Side-chain swaps in a minibinder against a phasin protein

The starting design is a 65-residue minibinder with two helices, set against the largely helical surface of a phasin protein from Sphingomonadaceae. Its first helix makes most of the contacts, while the second touches the target at only a few points. All structures and binding effects described here are computed predictions, with no experimental measurement behind them.

Target sequence: MAPSVRTKANAIMEQDAVKRTEAGFEREADANFERMHKFVDMAMQTGRSSLNAAGEKSIQASKLAVETTTKTLAFSQAAAAETAEHLMRMTKTHDLKEATQLQSEFIRARLNAFQDYLKDISSAAEAMLGGAEPK

Starting design: SSSSSRSSRSERRRLLAESIALVILEVVGAVAVALGRTGAASRRTIRRFLREASELARSIIDAAQ

Co-folded model of the target and the binder:
Amino acid sequence: MAPSVRTKANAIMEQDAVKRTEAGFEREADANFERMHKFVDMAMQTGRSSLNAAGEKSIQASKLAVETTTKTLAFSQAAAAETAEHLMRMTKTHDLKEATQLQSEFIRARLNAFQDYLKDISSAAEAMLGGAEPK
Amino acid sequence: SSSSSRSSRSERRRLLAESIALVILEVVGAVAVALGRTGAASRRTIRRFLREASELARSIIDAAQ
Repeated sequence: MAPSVRTKANAIMEQDAVKRTEAGFEREADANFERMHKFVDMAMQTGRSSLNAAGEKSIQASKLAVETTTKTLAFSQAAAAETAEHLMRMTKTHDLKEATQLQSEFIRARLNAFQDYLKDISSAAEAMLGGAEPK
Repeated sequence: SSSSSRSSRSERRRLLAESIALVILEVVGAVAVALGRTGAASRRTIRRFLREASELARSIIDAAQ
């Protein structure tokens, strides 16, 4: 029993060094996820308050807010899913060159998806401004 | 290349950190854009959140070294 305690201590120290790096990723990811949830919640609450005040002004503003929130959630869900798939591919890759290629493809795909999201959001805003344009 | 196994594992950690940091930045960026377009938050508040997300992403990358 005493040797297994010492062996466990050595394993814990080695794992602690690696886990400090990986725990740093996990803690920051968890904290950022919670911060993102708070950000979205605050945006939804503030948006509802702004929509209540603006709802007396324009139905189109209310539709834009709902559509924008829906598209943003969809983008975020796709980002999470594609990242999970990417991480799984990275664990299956044995060669650093292959891992680097997968990384480049992932980054490019995510940047393209973000650009598509921005275009989608901009088109919705332009439709709202065009429909509500004259005073 | 086959330079060193320690160097190879360090690079894999950096790649994983980059993937996580990128997702954080693009999701926070999307939420910031949504807040700006709906008028749900001030421009100052949005800039602060973007700055904080950038610092978090850098912290994740730094932790991978």

Near the beginning of the first helix, binder L15 and L16 cover target M90. In the middle, binder S19 hydrogen-bonds to target H86 and Q103, and binder L22 and E26 meet target R110. Farther along, the helix reaches target F75, Y117 and I121. Each candidate is made from the working design, the best so far, and compared with it. Swapped residues always belong to the binder, and the partners they touch belong to the target.

The first candidate is R12L + R37K. R12 hydrogen-bonds to the backbone of target T93, and R37 rests against I121. The predicted effect is positive, and both swaps enter the working design. L12 now lies against target F25 and M90, while K37 reaches A125 as well as I121. Leucine plausibly suits its nonpolar neighbours better than arginine does, though the credit cannot be divided between the swaps.

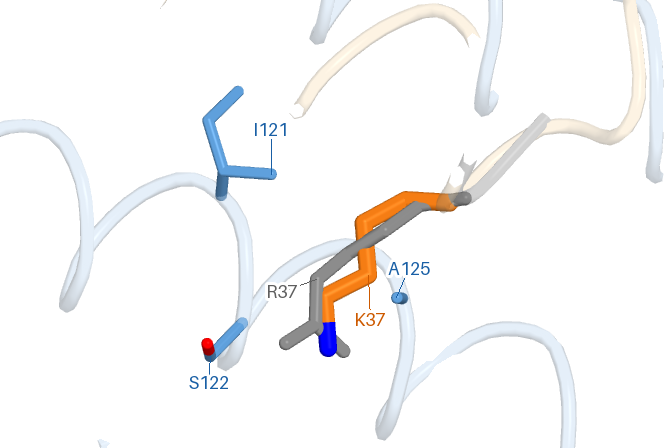
R37K near target I121, S122 and A125, with the old binder laid onto the new pose, the old side chain gray, the new one orange and target residues blue. These views use one predicted model apiece and draw its polar contacts as dashes; a bond that most other predictions lack is treated as absent in the text.

L12I + A30G alters that leucine and an alanine that touches target F75 and Y117. The predicted effect is neutral, so neither swap is kept. I12 adds contacts with target T93, H94 and A99, whereas G30 retains only its backbone hydrogen bond to Y117. Gains and losses may cancel.

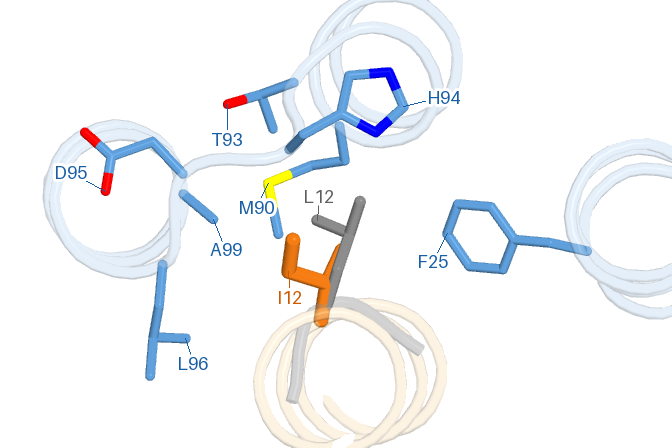
L12I among target F25, M90, T93, H94 and A99.

In L12F + L16A + L22Y + V31L, the old L12 and L16 share target F25 and M90, L16 also meets L87, L22 lies against I107 and R110, and V31 grazes A43 and its surroundings. The predicted effect is strongly negative. Y22 and L31 gain some contact, but F12 moves toward target L96 and A16 keeps only F25. Both positions thus let go of M90, one possible cause among several.

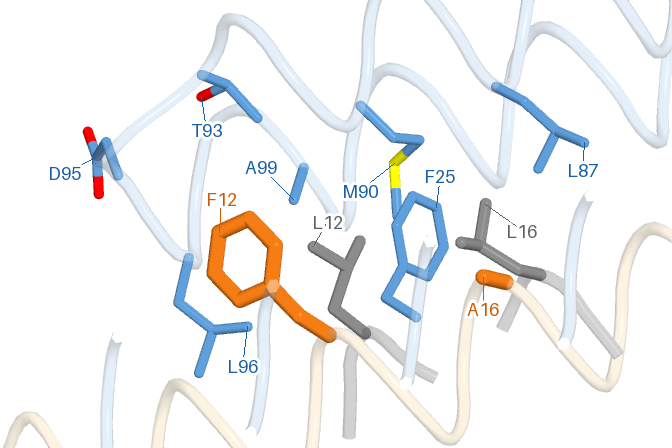
L12F and L16A near target F25, L87, M90 and L96.

A64I enlarges a residue at the end of the second helix that only brushes target E28. Here the predicted effect is sharply negative, and the binder can no longer be placed with confidence. So faint an original contact does not explain the result.

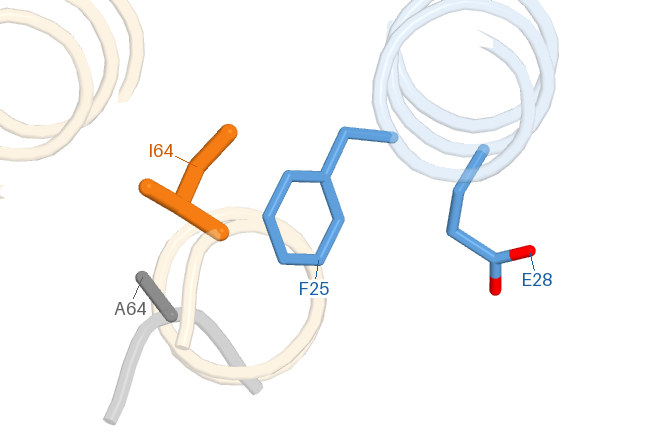
A64I beside target F25 and E28.

V31F + A34Y puts aromatic rings at two lightly engaged positions, V31 near target A43 and G47, and A34 near L51 and T68. The pair has a large negative predicted effect and yields no reliable binding arrangement. There may be too little room for two rings so close together.

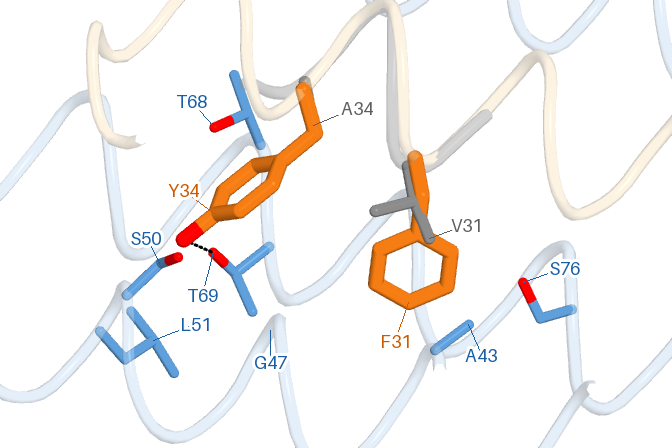
V31F and A34Y near target A43, G47, L51 and T68.

L22A shortens the leucine lying against target I107 and R110. On its own, this swap has a strongly negative predicted effect. Alanine hardly reaches I107 and loses R110, which suggests that the nonpolar bulk of leucine is an important support.

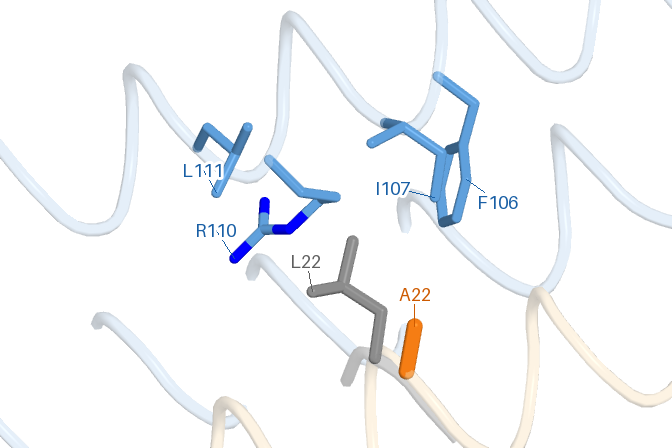
L22A near target I107 and R110.

E26R reverses the charge of a glutamate that forms a salt bridge with target R110 and touches F75 and F114. The predicted effect is heavily negative, leaving the binder's position uncertain. A likely reason is that arginine brings positive charge beside R110, at a site otherwise lined with aromatic rings.

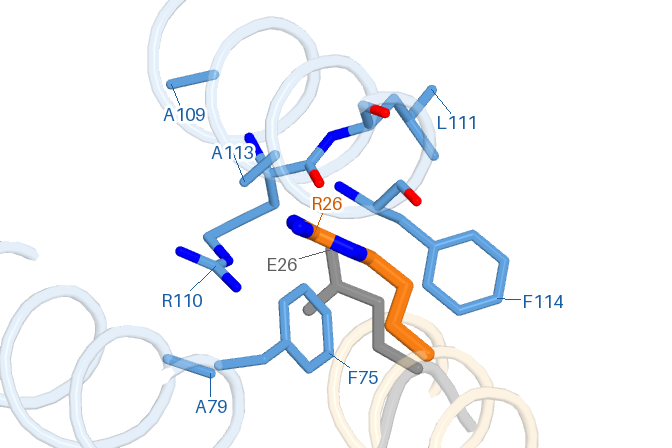
E26R near target F75, R110 and F114, with the variant laid onto the earlier design's pose.

R9E + I24V changes an arginine resting on target F25 and an isoleucine that spans M36 and F39. The predicted effect is negative by a wide margin. E9 keeps F25 and adds T21, while V24 loses M36. That loss could matter, as could an acid placed near target E22, but the two are not separated.

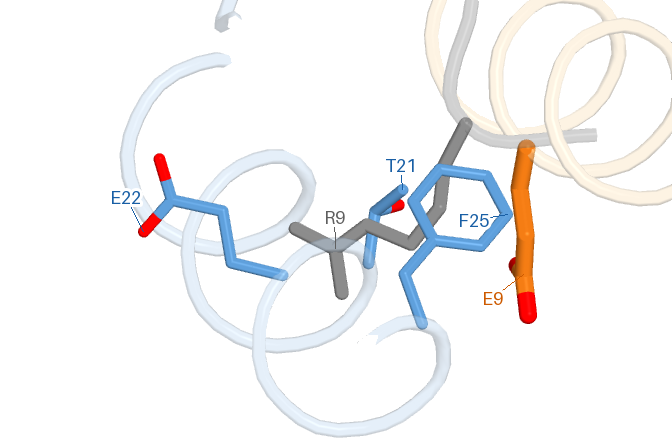
R9E near target T21, E22 and F25.

L15H + V23N replaces a leucine set among target M90, A99 and Q103 and a valine among M36, A79, T83 and F106. A large negative effect is predicted, and no dependable complex emerges. Polar groups probably pay for shedding water in these mostly nonpolar sites without finding partners in return.

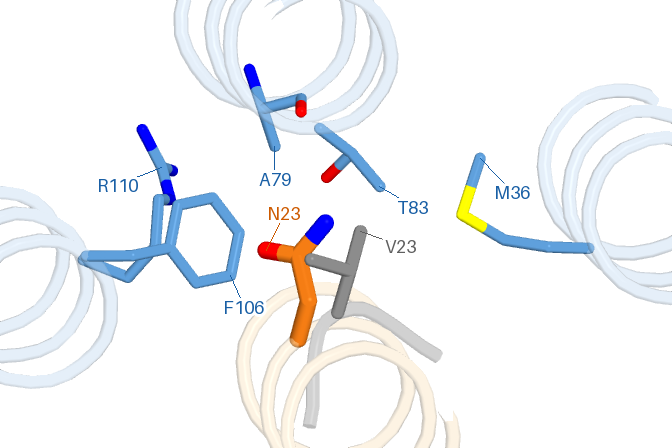
V23N near target M36, A79, T83 and F106, with the variant laid onto the earlier design's pose.

V23F gives the same valine's position an aromatic ring. The predicted effect is positive, and the swap joins the working design. F23 lies across target A79, A80 and T83, whose small side chains seem to leave room for it. The binder also shifts, bringing its V33 against target Y117 and its A34 against T72, while its R13 loses a salt bridge with target E28. The benefit may come from both the ring and the new seating.

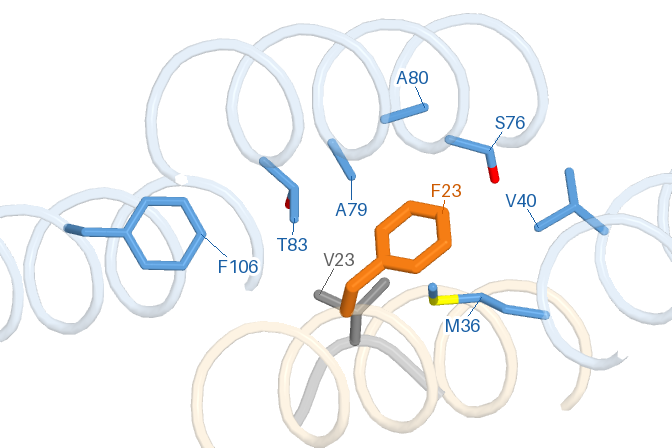
V23F near target M36, A79, A80 and T83.

E11V exchanges a glutamate that leans on target L96. The predicted effect is negligible, and the glutamate stays. Valine touches the same leucine, so this contact appears not to depend on charge.

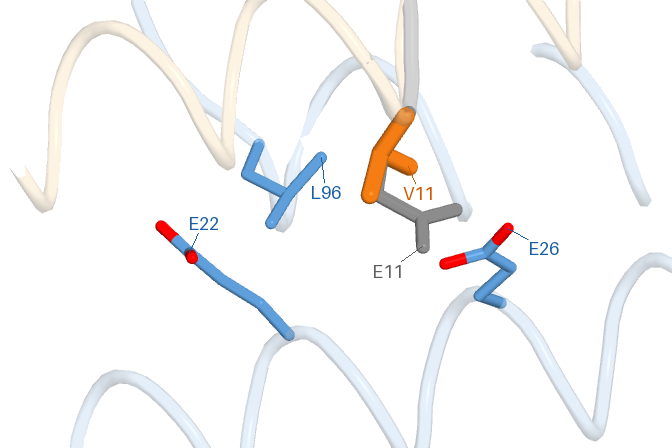
E11V near target E22, E26 and L96, with the old binder laid onto the new pose.

In R6P + V31R, R6 has no lasting contact and V31 now only skims target T72. The predicted effect is neutral, and the working design is unchanged. P6 remains free of the target and R31 likewise only skims T72, so neither position seems to contribute much in this arrangement.

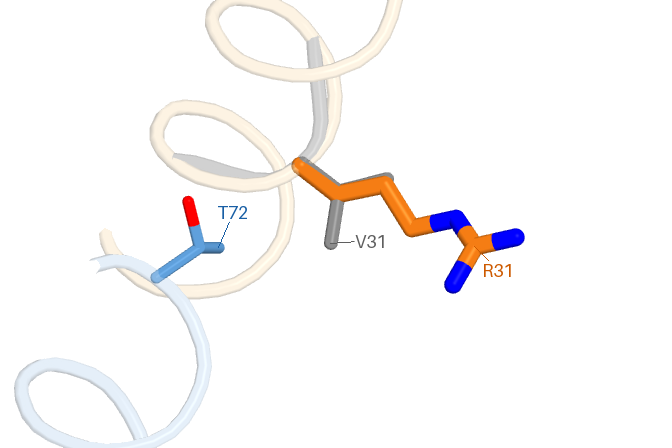
V31R near target T72, with the old binder laid onto the new pose.

S8E + I24K adds charges at a serine that just reaches target L96 and an isoleucine that currently has no stable partner. The predicted effect is strongly negative. Neither new side chain holds on to the target, yet the binder moves: its second helix gains contacts with target R35, F39 and A43, and its E26 loses target A79. The swapped residues' own contacts do not explain this.

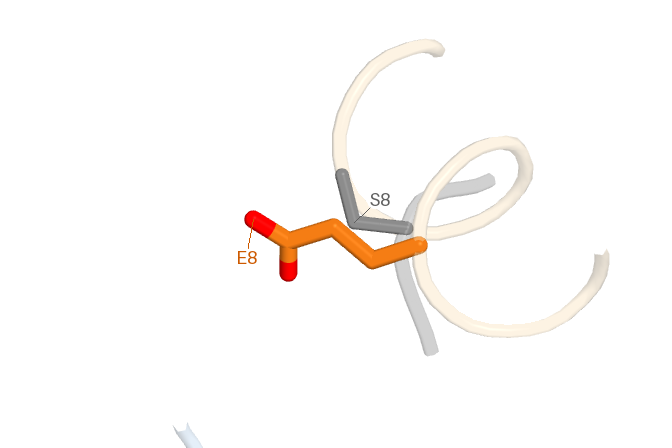
S8E, with the old binder laid onto the new pose and no target residue close enough to draw.

L22R + V28E + G29L + A30R remodels the middle of the first helix. L22 meets target I107 and R110, V28 has no regular partner, G29 grazes F114, and A30 sits against F75 and Y117. The predicted effect is severely negative, with no trustworthy placement of the binder. Removing L22 is already costly alone, and arginine at position 30 may crowd the target's rings.

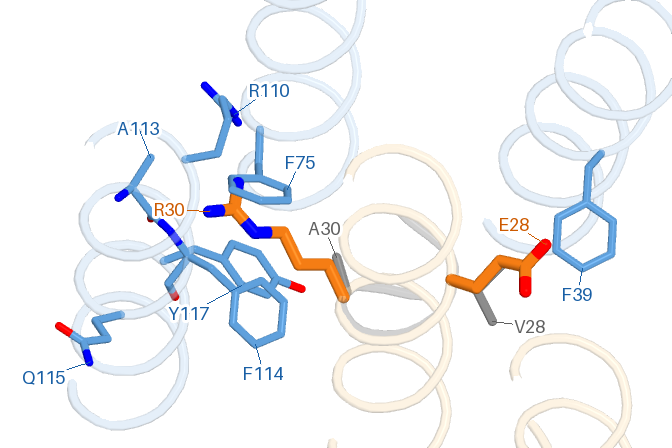
V28E and A30R near target F39, F75, F114 and Y117, with the variant laid onto the earlier design's pose.

E26P + V28Q + A30S + A40L changes the salt-bridge partner of target R110, the alanine against F75 and Y117, and two unengaged residues, V28 and the loop's A40. Together they have a large negative predicted effect, and how the binder would sit is unresolved. Proline is a natural suspect because it interrupts hydrogen bonding within a helix, but it is not tested alone.

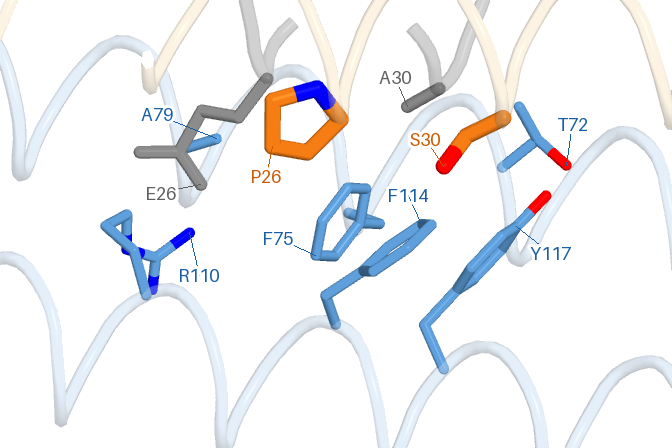
E26P and A30S near target F75, R110, F114 and Y117.

S4F + L15M + E26L + A34N spreads its changes along the binder. S4 is free of the target, L15 meets M90, A99 and Q103, E26 touches F75 and A79 and pairs with R110, and A34 rests on T72. The predicted effect is positive, and all four swaps are carried forward. The binder shifts again. F4 reaches target T93 and H94, M15 adds T100, and L26 lies against F75, R110 and F114. N34 fits among target T46, T68 and T72 and hydrogen-bonds to S50, a polar setting that suits an amide. No single swap can claim the gain, but the salt bridge at position 26 is evidently dispensable in this combination.

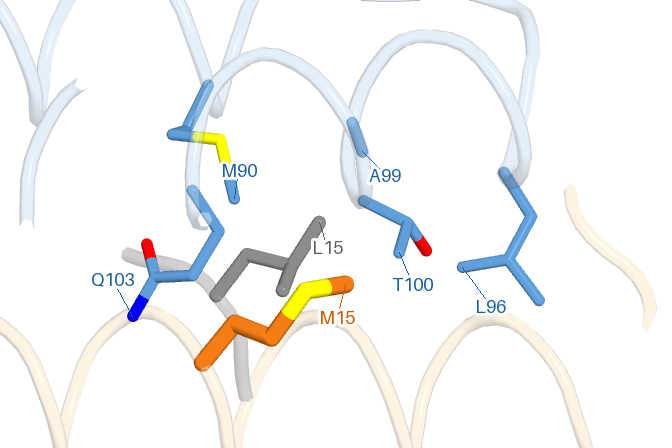
L15M among target M90, L96, A99, T100 and Q103.

R6P + L16I pairs a change at the unengaged R6 with one at the leucine covering target L87 and M90. The predicted effect is negative. P6 finds no partner, and I16 keeps L87 but loses M90, perhaps because isoleucine branches closer to the backbone. Binder N34 gains hydrogen bonds to target T69 and T72, apparently without compensating.

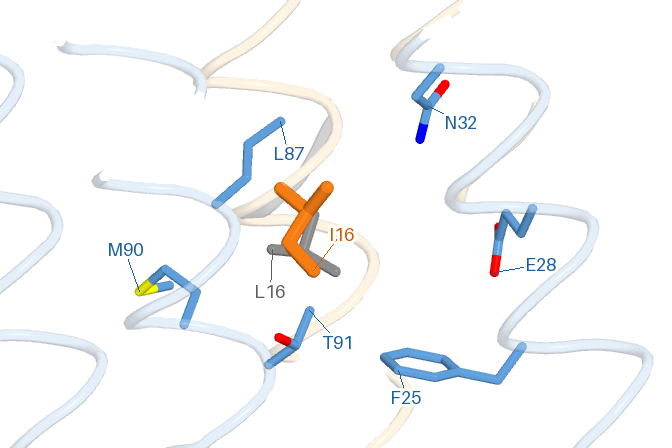
L16I near target L87, M90 and T91.

R6P is then tried alone, at a position still out of contact. The predicted effect is essentially nil, and the swap is not kept. Proline also stays clear of the target, which points to L16I as the likely source of the preceding loss.

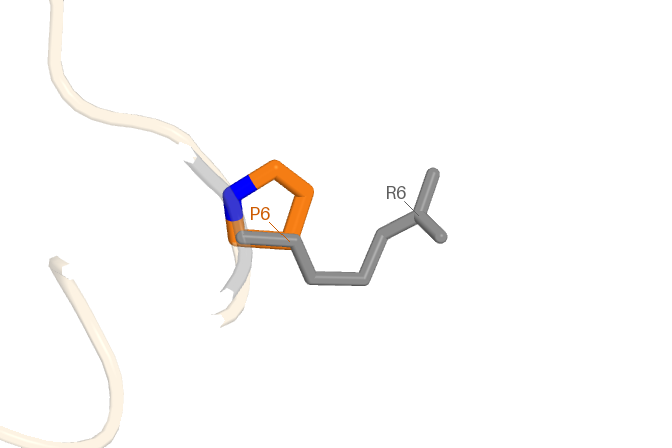
R6P, with no target residue close enough to draw.

K37V shortens the lysine lying against target I121. Its predicted effect is negative, so lysine remains. Valine still touches I121, but binder V31 and N34 both lose target T46, and binder E18 loses a hydrogen bond to target Q103. Despite some new contacts elsewhere, the short, branched side chain may seat the helix less well.

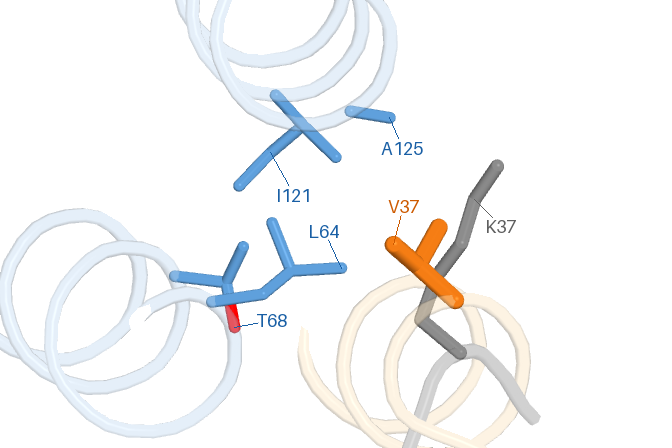
K37V near target L64, T68, I121 and A125.

The best design overall carries S4F + R12L + L15M + V23F + E26L + A34N + R37K. Its predicted binding is far better than that of the starting design, and its interface is modelled with confidence.

Final design: SSSFSRSSRSELRRMLAESIALFILLVVGAVAVNLGKTGAASRRTIRRFLREASELARSIIDAAQ

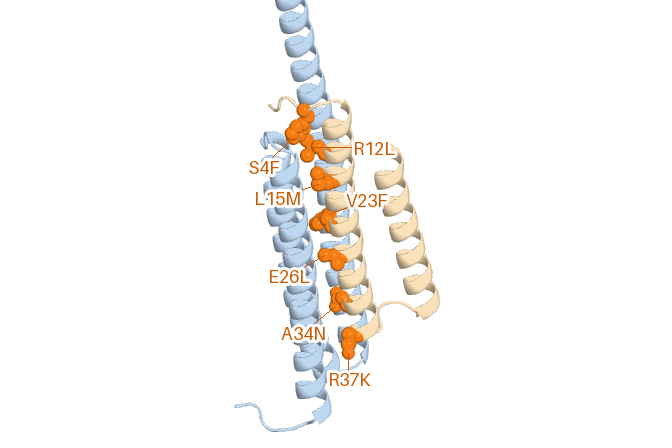
The whole final complex, with the target pale blue, the binder pale orange and the side chains that differ from the start as orange spheres.

The predictions favor a long binder helix with a mostly nonpolar face. At one end, L12, M15 and L16 gather around target M90, with leucine apparently preferable to isoleucine at position 16. In the middle, the clearest single-swap evidence supports L22 against target I107 and R110, and F23 over target A79, A80 and T83. Leucine at position 26 and a small residue at position 30 fit beside target F75, although L26 arrives only with other swaps. Polar side chains sit where they have partners: binder E18 and S19 at target Q103, and binder N34 and T38 at target S50. Lysine is favored over valine at position 37, while positions 6 and 11 tolerate the swaps tried.

The predictions argue against alanine at position 22, arginine at position 26 and isoleucine at position 64. With less certainty, because the swaps come in groups, they also discourage polar residues at positions 15 and 23, paired rings at positions 31 and 34, and proline in the middle of the binding helix.